Designing a helical minibinder against a cod kinase

The starting design is an 88-residue minibinder with five helices. Its target is dual specificity tyrosine-phosphorylation-regulated kinase 4-like from Gadus chalcogrammus, of which the sequence shown may be a single domain. All structures here are computed models, and all binding outcomes are predicted from them rather than measured.

Target sequence: MRPPNASTVFRKHLTPFEQRGIKQYKEVWYLGIAEEKVQETFPLRSGYDDRKGHYKMVIKDHIAYRYEVLELMGEGTFGRVLKCRDHQTQQLVAMKVIANDQRYADEAMAEVEILELLQKDDEDGVANVVHMKEYFQFRDHLCISFDLMGWVWKTKASYPA

Starting design: DEFFFLIIFADDIIRKVSPKQWKRLIRLLIKFFKEKGGSPRLIKKLEKSYNGPDLKSKILFKLLFLRFANKYGDEFIEEFIEILKEDR

In silico complex, binder last:
């Protein structure tokens, strides 16, 4: 669905902030079905940030109208790591959502640059283990998605089953 | 889920390592790469990082650490932890 049509047809399912922001996206794959979405309150543009500057994630809400937030997997000083479903590919991804802080955003962009180099010049398949799919800004947070399907864990069963 | 834990853990380690710890961690990675038949090009890139823990070098190490942690699991992680303990 294209964003202008999504804004018109599904307006009652979008917050006022989402009604404005959805128009920036060429394609919409997921609108979010969380029972209570974060409402942005004026004048605070950081309504999606907690006190530490981390993204206020909501289970079953969207990121970039494509990714469904499934679970908070952990957090550090840099931000949060989420488990998400990519509704375009139907694959699971790890989503690293960087804190709304320029220092950590700068560090994360340096990480993106190295990941791009490894993926371009990777004879040993290093990028197959830590495979960045894309990166983008969403609600003032840098987001980096990683492919979960390439992980094989050879230690004791830390995975479900 | 140990994958997610290791991503977060690696970020914290990278921010706190001393230059002495850095050199030992790079040697550990090179050791594993050589033992497992790793690319000479990647080994040379690791060696260039040896003397200078700048931001890009730390990020490269983190990403390669995650590769080896995924591939070798507890065996690799325990050796990494031993270096952090001994270098205090």
């Amino acid at each position: 669905m294209r964003p202008p049509n999504a804004s018109t047809v599904f307006r009652k399912h979008l917050t006022p902030f989402e009604q404005r922001g959805i128009k920036q996206y060429k394609e919409v794959w997921y609108l979010g079905i969380a029972e209570e979405k974060v409402q942005e309150t004026f004048p605070l543009r950081s309504g999606y940030d907690d006190r530490k500057g981390h993204y206020k994630m909501v289970i079953k809400d969207h990121i970039a109208y494509r990714y469904e937030v499934l679970e908070l997997m952990g957090e550090g000083t840099f931000g949060r790591v989420l488990k998400c479903r990519d509704h375009q590919t139907q694959q699971l991804v790890a989503m690293k959502v960087i804190a709304n802080d320029q220092r950590y955003a700068d560090e994360a962009m340096a990480e993106v640059e190295i990941l791009e180099l490894l993926q371009k010049d990777d004879e040993d398949g290093v990028a197959n283990v830590v495979h960045m799919k894309e990166y983008f800004q969403f609600r003032d947070h840098l987001c980096i998605s990683f492919d979960l399907m390439g992980w094989v864990w050879k230690t004791k069963a830390s995975y479900p089953a | 889920d140990e994958f997610f834990f290791l991503i977060i853990f690696a970020d914290d380690i990278i921010r706190k390592v001393s230059p002495k710890q850095w050199k030992r961690l790079i040697r550990l990675l090179i050791k594993f790469f050589k033992e497992k038949g790793g690319s000479p090009r990647l080994i040379k890139k690791l060696e260039k990082s040896y003397n200078g823990p700048d931001l890009k070098s730390k990020i490269l190490f983190k990403l390669l650490f995650l590769r080896f942690a995924n591939k070798y699991g507890d065996e690799f992680i325990e050796e990494f932890i031993e270096i952090l303990k001994e270098d205090r």

The binder sits mainly on helices 1 and 4. In helix 1, F3, F4 and I8 cover a largely nonpolar surface that includes target M73, F78, V81, A94, L148 and W151. In helix 4, I59, L60 and L63 lie along the target helix bearing I114, L115 and L118, while binder K62 pairs with target E111. Binder S39 and R41 meet an acidic target loop containing D121, E123 and D124.

Each variant is compared with the parent sequence, meaning the best design so far. Substitutions always refer to the binder.

1. K45R with L66S ranks far lower than the starting design. Binder K45 has no consistent target partner in the parent sequence, whereas L66 rests against target V130. Losing that nonpolar contact to a small, polar serine is a plausible cause, but the variant cannot be placed reliably on the target, and neither substitution is tested alone.

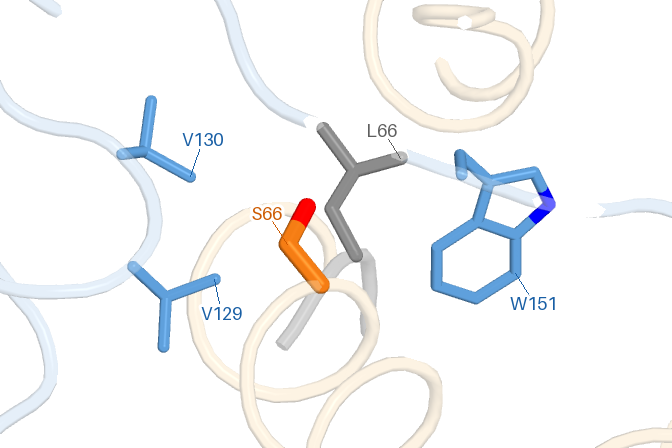
L66S, with the old side chain in gray, the new one in orange, and target V129, V130 and W151 in blue. These views use one predicted model apiece and draw its polar contacts as dashes; the text goes by what most predictions agree on, which may be fewer bonds.

2. Y72F leaves predicted affinity about the same and is not kept. Neither ring makes a lasting contact with the target, which suggests that the tyrosine hydroxyl matters little to the interface.

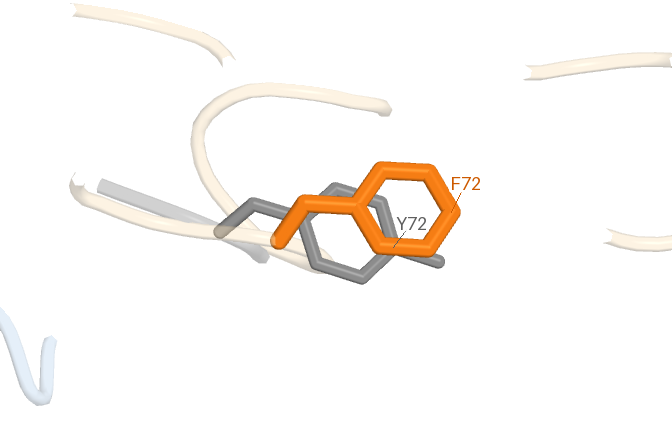
Y72F, with no target residue near enough to draw.

3. R15A ranks level with the parent sequence, which stays in place. The arginine lies against target Y104 and forms a salt bridge with target E107, and alanine does neither. These interactions may be dispensable, or offset by new ones such as binder L42 against target L118.

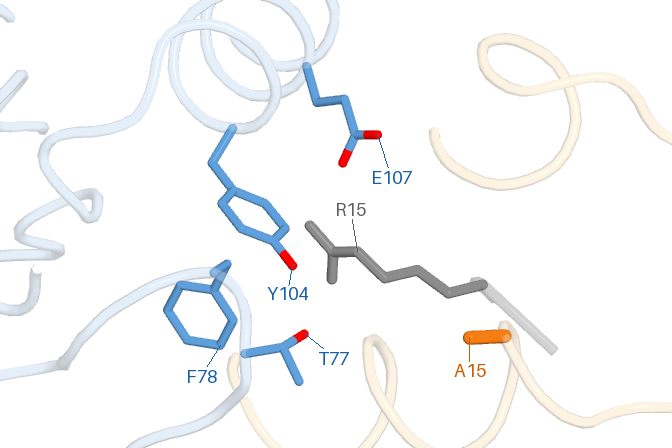
R15A beside target T77, F78, Y104 and E107.

4. With I59V and R67Q, the modelled interaction is essentially unchanged, and neither is adopted. Valine, though smaller, still reaches target A110, E111 and I114. Glutamine keeps the arginine's contact with target V126, adds V129 and hydrogen-bonds to the backbone of D124. Both appear to be adequate substitutes.

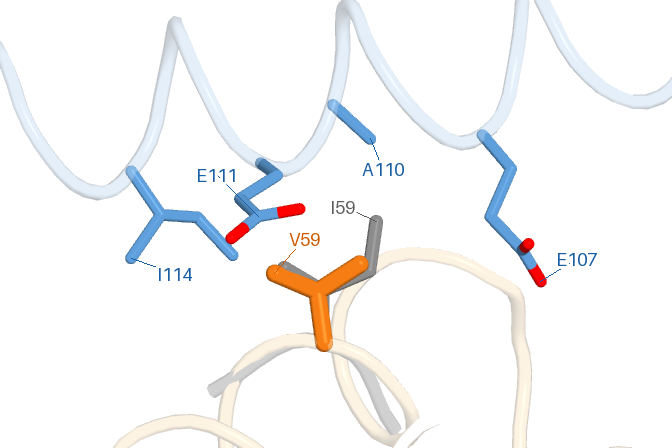
I59V facing target E107, A110, E111 and I114.

5. F3L with L63Q performs much like the parent sequence in silico and is set aside. Leucine gives up the phenylalanine's contacts with target A94, L148 and W151. Glutamine at position 63 retains target I114, L115 and L118 as neighbours and adds a hydrogen bond to E111. The effects may cancel, or both may be small.

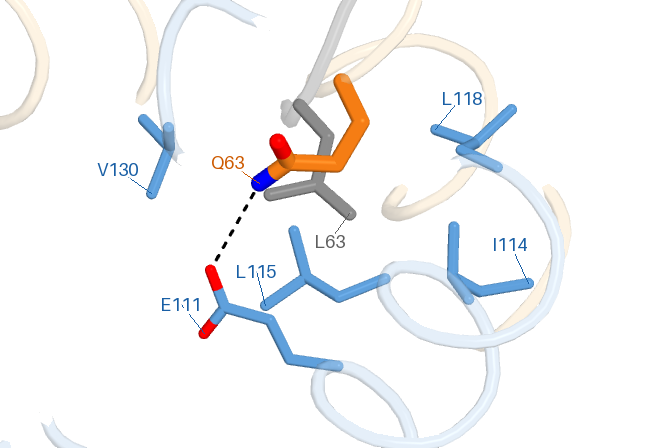
L63Q among target E111, I114, L115, L118 and V130.

6. F4H makes little difference to predicted affinity, so phenylalanine stays. That ring touches target M73, V81, K83, A94 and L148, while the more polar histidine holds none of these contacts. The contacts do not explain why this loss costs so little.

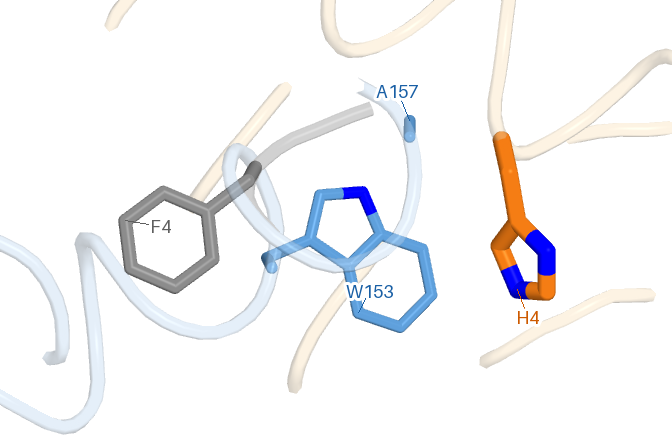
F4H with target W153 and A157, the old binder overlaid on the new pose.

7. R41L with A69P is predicted to destabilize the complex and is discarded. Leucine cannot form the arginine's salt bridges to target D121 and E123. Binder A69 only grazes target W153, but proline lacks a backbone amide hydrogen and could disrupt helix 4. Either could be responsible, and the model offers no dependable arrangement of the complex to inspect.

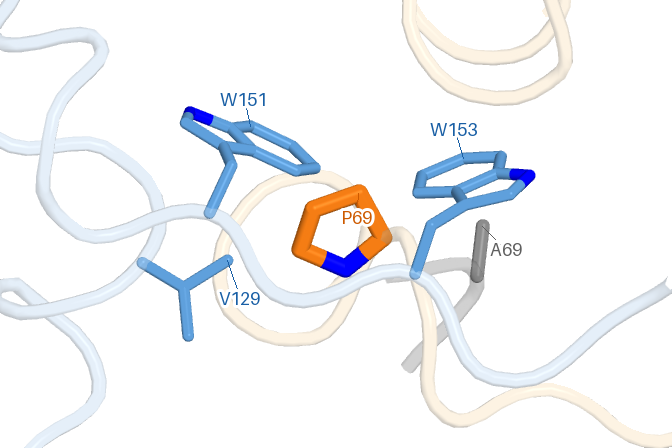
A69P near target V129, W151 and W153, the variant overlaid on the earlier design's pose.

8. F4W with L64I increases predicted affinity and becomes the parent sequence. Tryptophan keeps target M73 and trades the phenylalanine's other partners for target W151. Isoleucine reaches target V126, where leucine had no regular contact. Elsewhere, binder F33 and L42 settle against target D124. The gain may reflect improved packing, but cannot be assigned to either substitution alone.

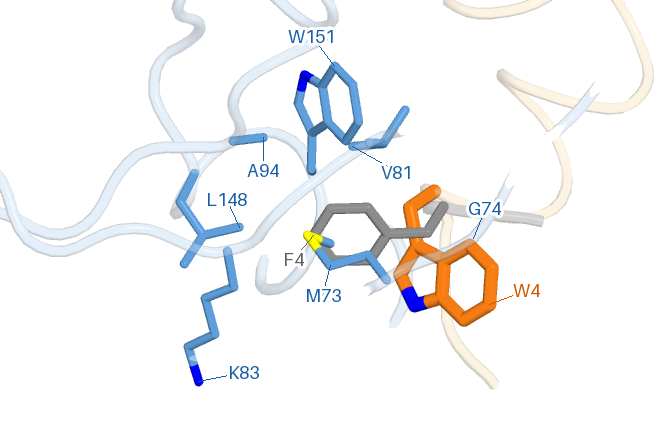
F4W with target M73, V81, A94, L148 and W151 among its surroundings.

9. L42D decreases predicted affinity sharply and is rejected. Leucine in helix 3 leans on target D124, and aspartate puts a negative charge beside that same acidic residue. Binder F33 and S39 also lose interactions with it. Lost nonpolar packing is a likely cause, perhaps compounded by charge repulsion.

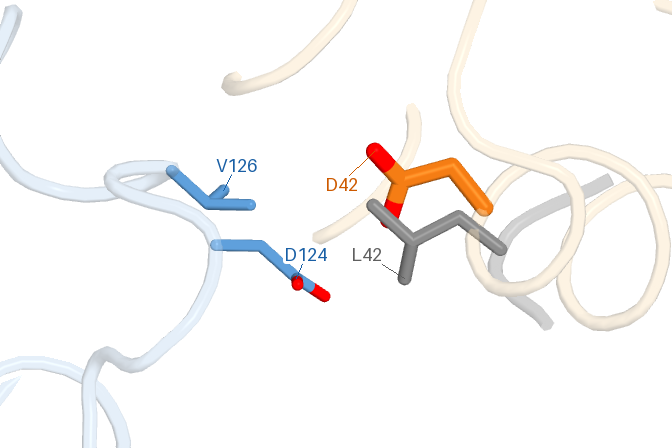
L42D near target D124 and V126, the old binder overlaid on the new pose.

10. F9Y outperforms the parent sequence in silico and is carried forward. Neither residue engages the target consistently in these models. New contacts appear along helix 1, however: binder F3 with target W153, binder I8 with target M73, and binder D12 with target G76. The hydroxyl may act indirectly, by altering how the helix sits.

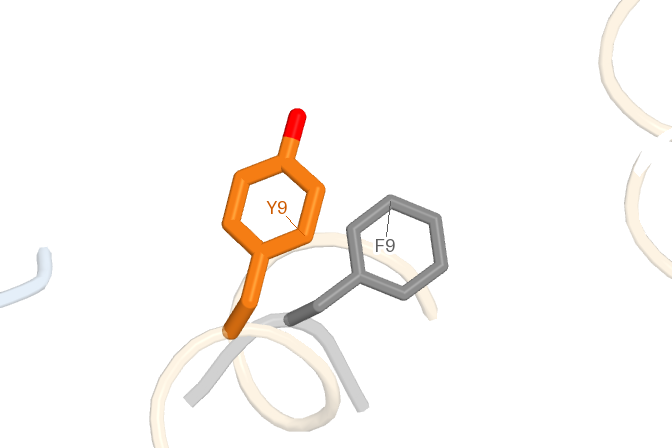
F9Y, with no target residue within drawing distance.

11. With L42Q, the modelled interaction gets much weaker, so leucine remains. Glutamine still touches target D124, while contacts elsewhere disappear, including binder S39 with target E123. Because glutamine is neutral, repulsion alone cannot account for both results at position 42. A preference for a nonpolar side chain fits better.

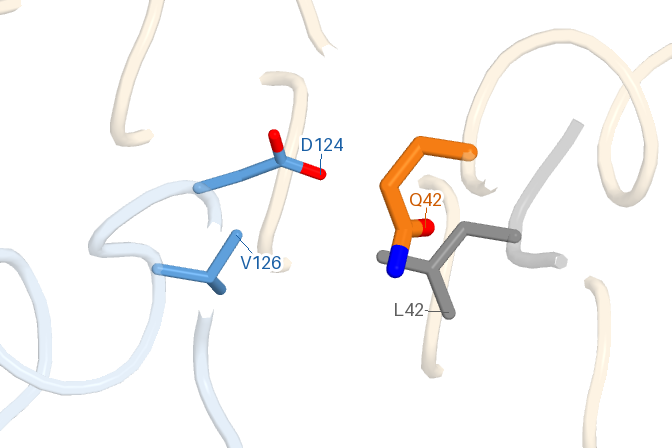
L42Q beside target D124 and V126.

12. I7D with D74P ranks higher, and both join the parent sequence. Position 7 exchanges packing against target W151 for a salt bridge with target K96, although it also lies near the like-charged target E111. Proline rests on target W153, which the aspartate only brushed, and its place near the start of helix 5 may make its rigid ring easy to accommodate. The binder also shifts, bringing its W4 onto target V81 and A94. Any of these changes could contribute.

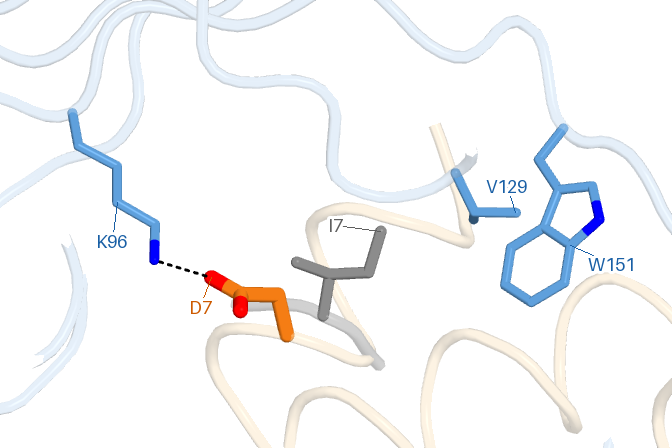
I7D with target K96, V129 and W151.

13. L42H with N70G underperforms in silico and is dropped. Histidine hydrogen-bonds to target D124 but loses the leucine's contact with target L118. Glycine gives up the asparagine's packing against target V129 and W151 and its hydrogen bond to the latter, making a backbone hydrogen bond to target K154 instead. The result fits a nonpolar preference at position 42, though glycine could also loosen helix 4.

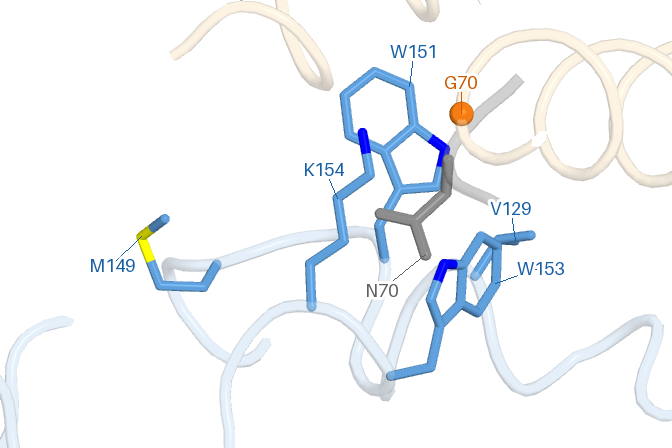
N70G near target V129, M149, W151, W153 and K154.

14. I8K with R67N is predicted to destabilize the complex greatly, and the parent sequence stands. Lysine keeps target F78 but leaves G74 and V81 for the backbone of E75. Asparagine still touches target V126 and V129, yet lacks the arginine's hydrogen bonds to the target backbone at D124 and G125. A charge on a nonpolar patch and a side chain too short for the loop are both plausible causes.

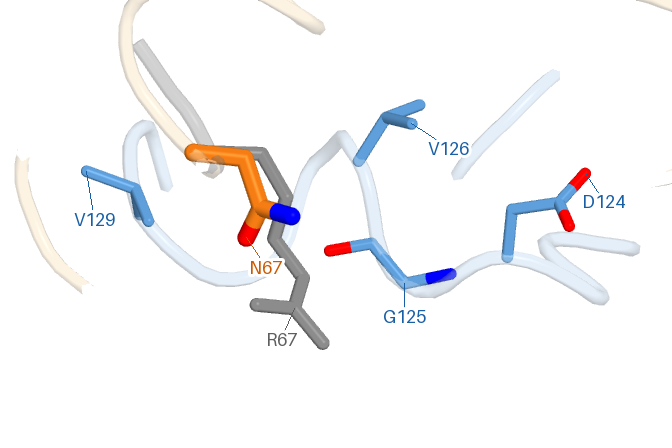
R67N beside target D124, G125, V126 and V129.

15. Predicted affinity decreases with L6N and K62R, so neither is retained. Asparagine loses the leucine's contacts with the rings of target W151 and Y159. Arginine, like lysine, pairs with target E111 close to the positive target K96. Lost packing at position 6 is the more visible difference, but the binder also moves, separating its F3 from target V129, M149 and W151, and either substitution could drive that.

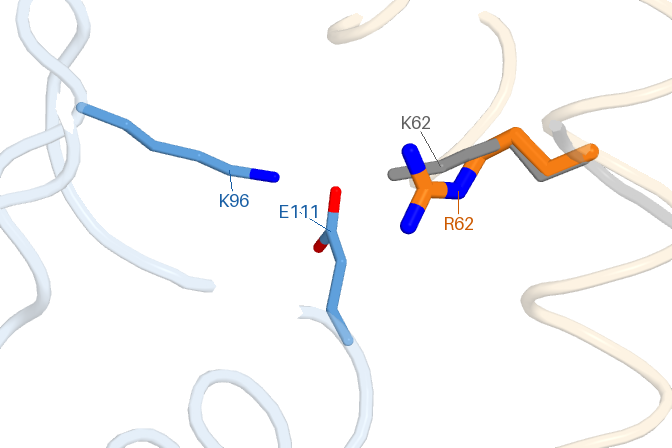
K62R with target K96 and E111.

16. E2D with R67Q ranks about the same as the parent sequence and does not replace it. The shorter aspartate keeps target W151 but loses W153. Glutamine loses target G125 while preserving the hydrogen bond to the D124 backbone. Asparagine lacks that bond, so reach may matter at position 67, although every substitution there comes with a companion.

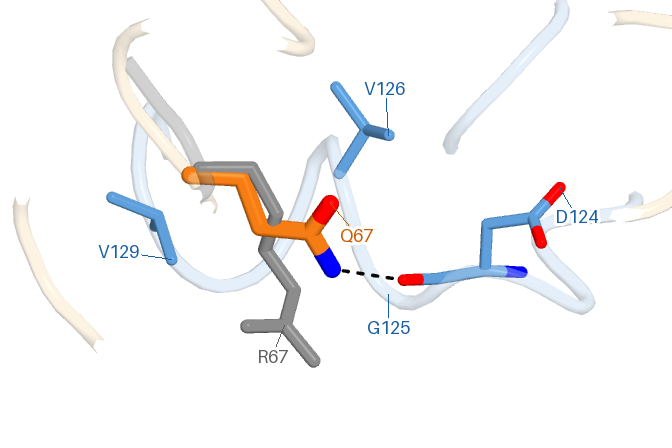
R67Q facing target D124, G125, V126 and V129.

17. E78F with L84G leaves the modelled interaction about as strong as before and is not taken up. The original residues only skim target A157 and P160, respectively, and their replacements find no lasting partner. Both positions seem peripheral.

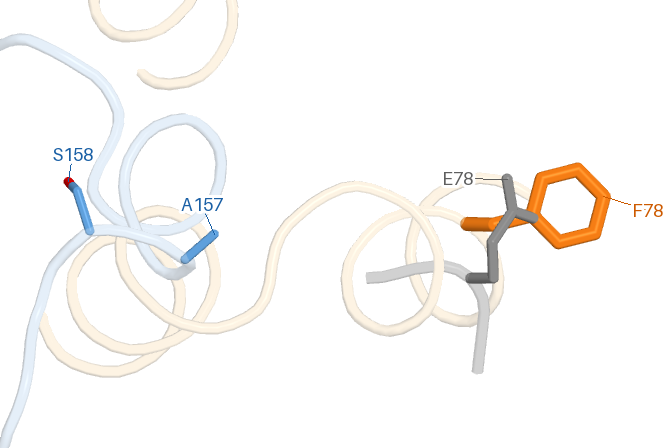
E78F near target A157 and S158.

The best design overall is variant 12, which carries F4W, I7D, F9Y, L64I and D74P. It ranks far higher than the starting design, and its interface is predicted with confidence.

Final design: DEFWFLDIYADDIIRKVSPKQWKRLIRLLIKFFKEKGGSPRLIKKLEKSYNGPDLKSKILFKLIFLRFANKYGPEFIEEFIEILKEDR

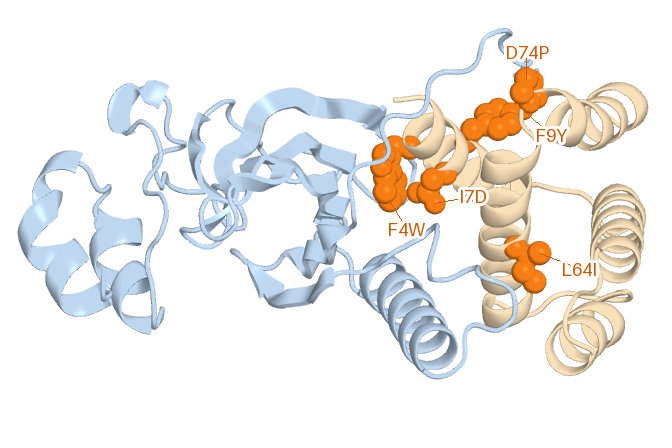
The final complex, with the target in pale blue, the binder in pale orange and the side chains that differ from the start as orange spheres.

The predictions favor a binder whose helix 1 presents a broad nonpolar face. In the final model, binder W4 lies against target M73, V81, A94, K96 and F146, and binder I8 against target G74, F78 and V81. Binder F3 and L6 meet target W151, and binder Y9 now reaches target Y159. Charges have specific partners: binder D7 with target K96, and binder K62 with target E111.

Along helix 4, the favored design places aliphatic side chains at 59, 63 and 66 against target I114, L115 and V130, although variants with V59 or Q63 are tolerated. It has a long hydrogen-bond donor at 67 for the target's D124 loop and asparagine at 70 for target W151, followed by proline at 74 for target W153.

The clearest single preference is for leucine over polar or acidic residues at binder position 42. On the less direct evidence of paired substitutions, the predictions also argue against polar or charged residues at 6, 8 and 66, a short side chain at 67, and proline or glycine within helix 4.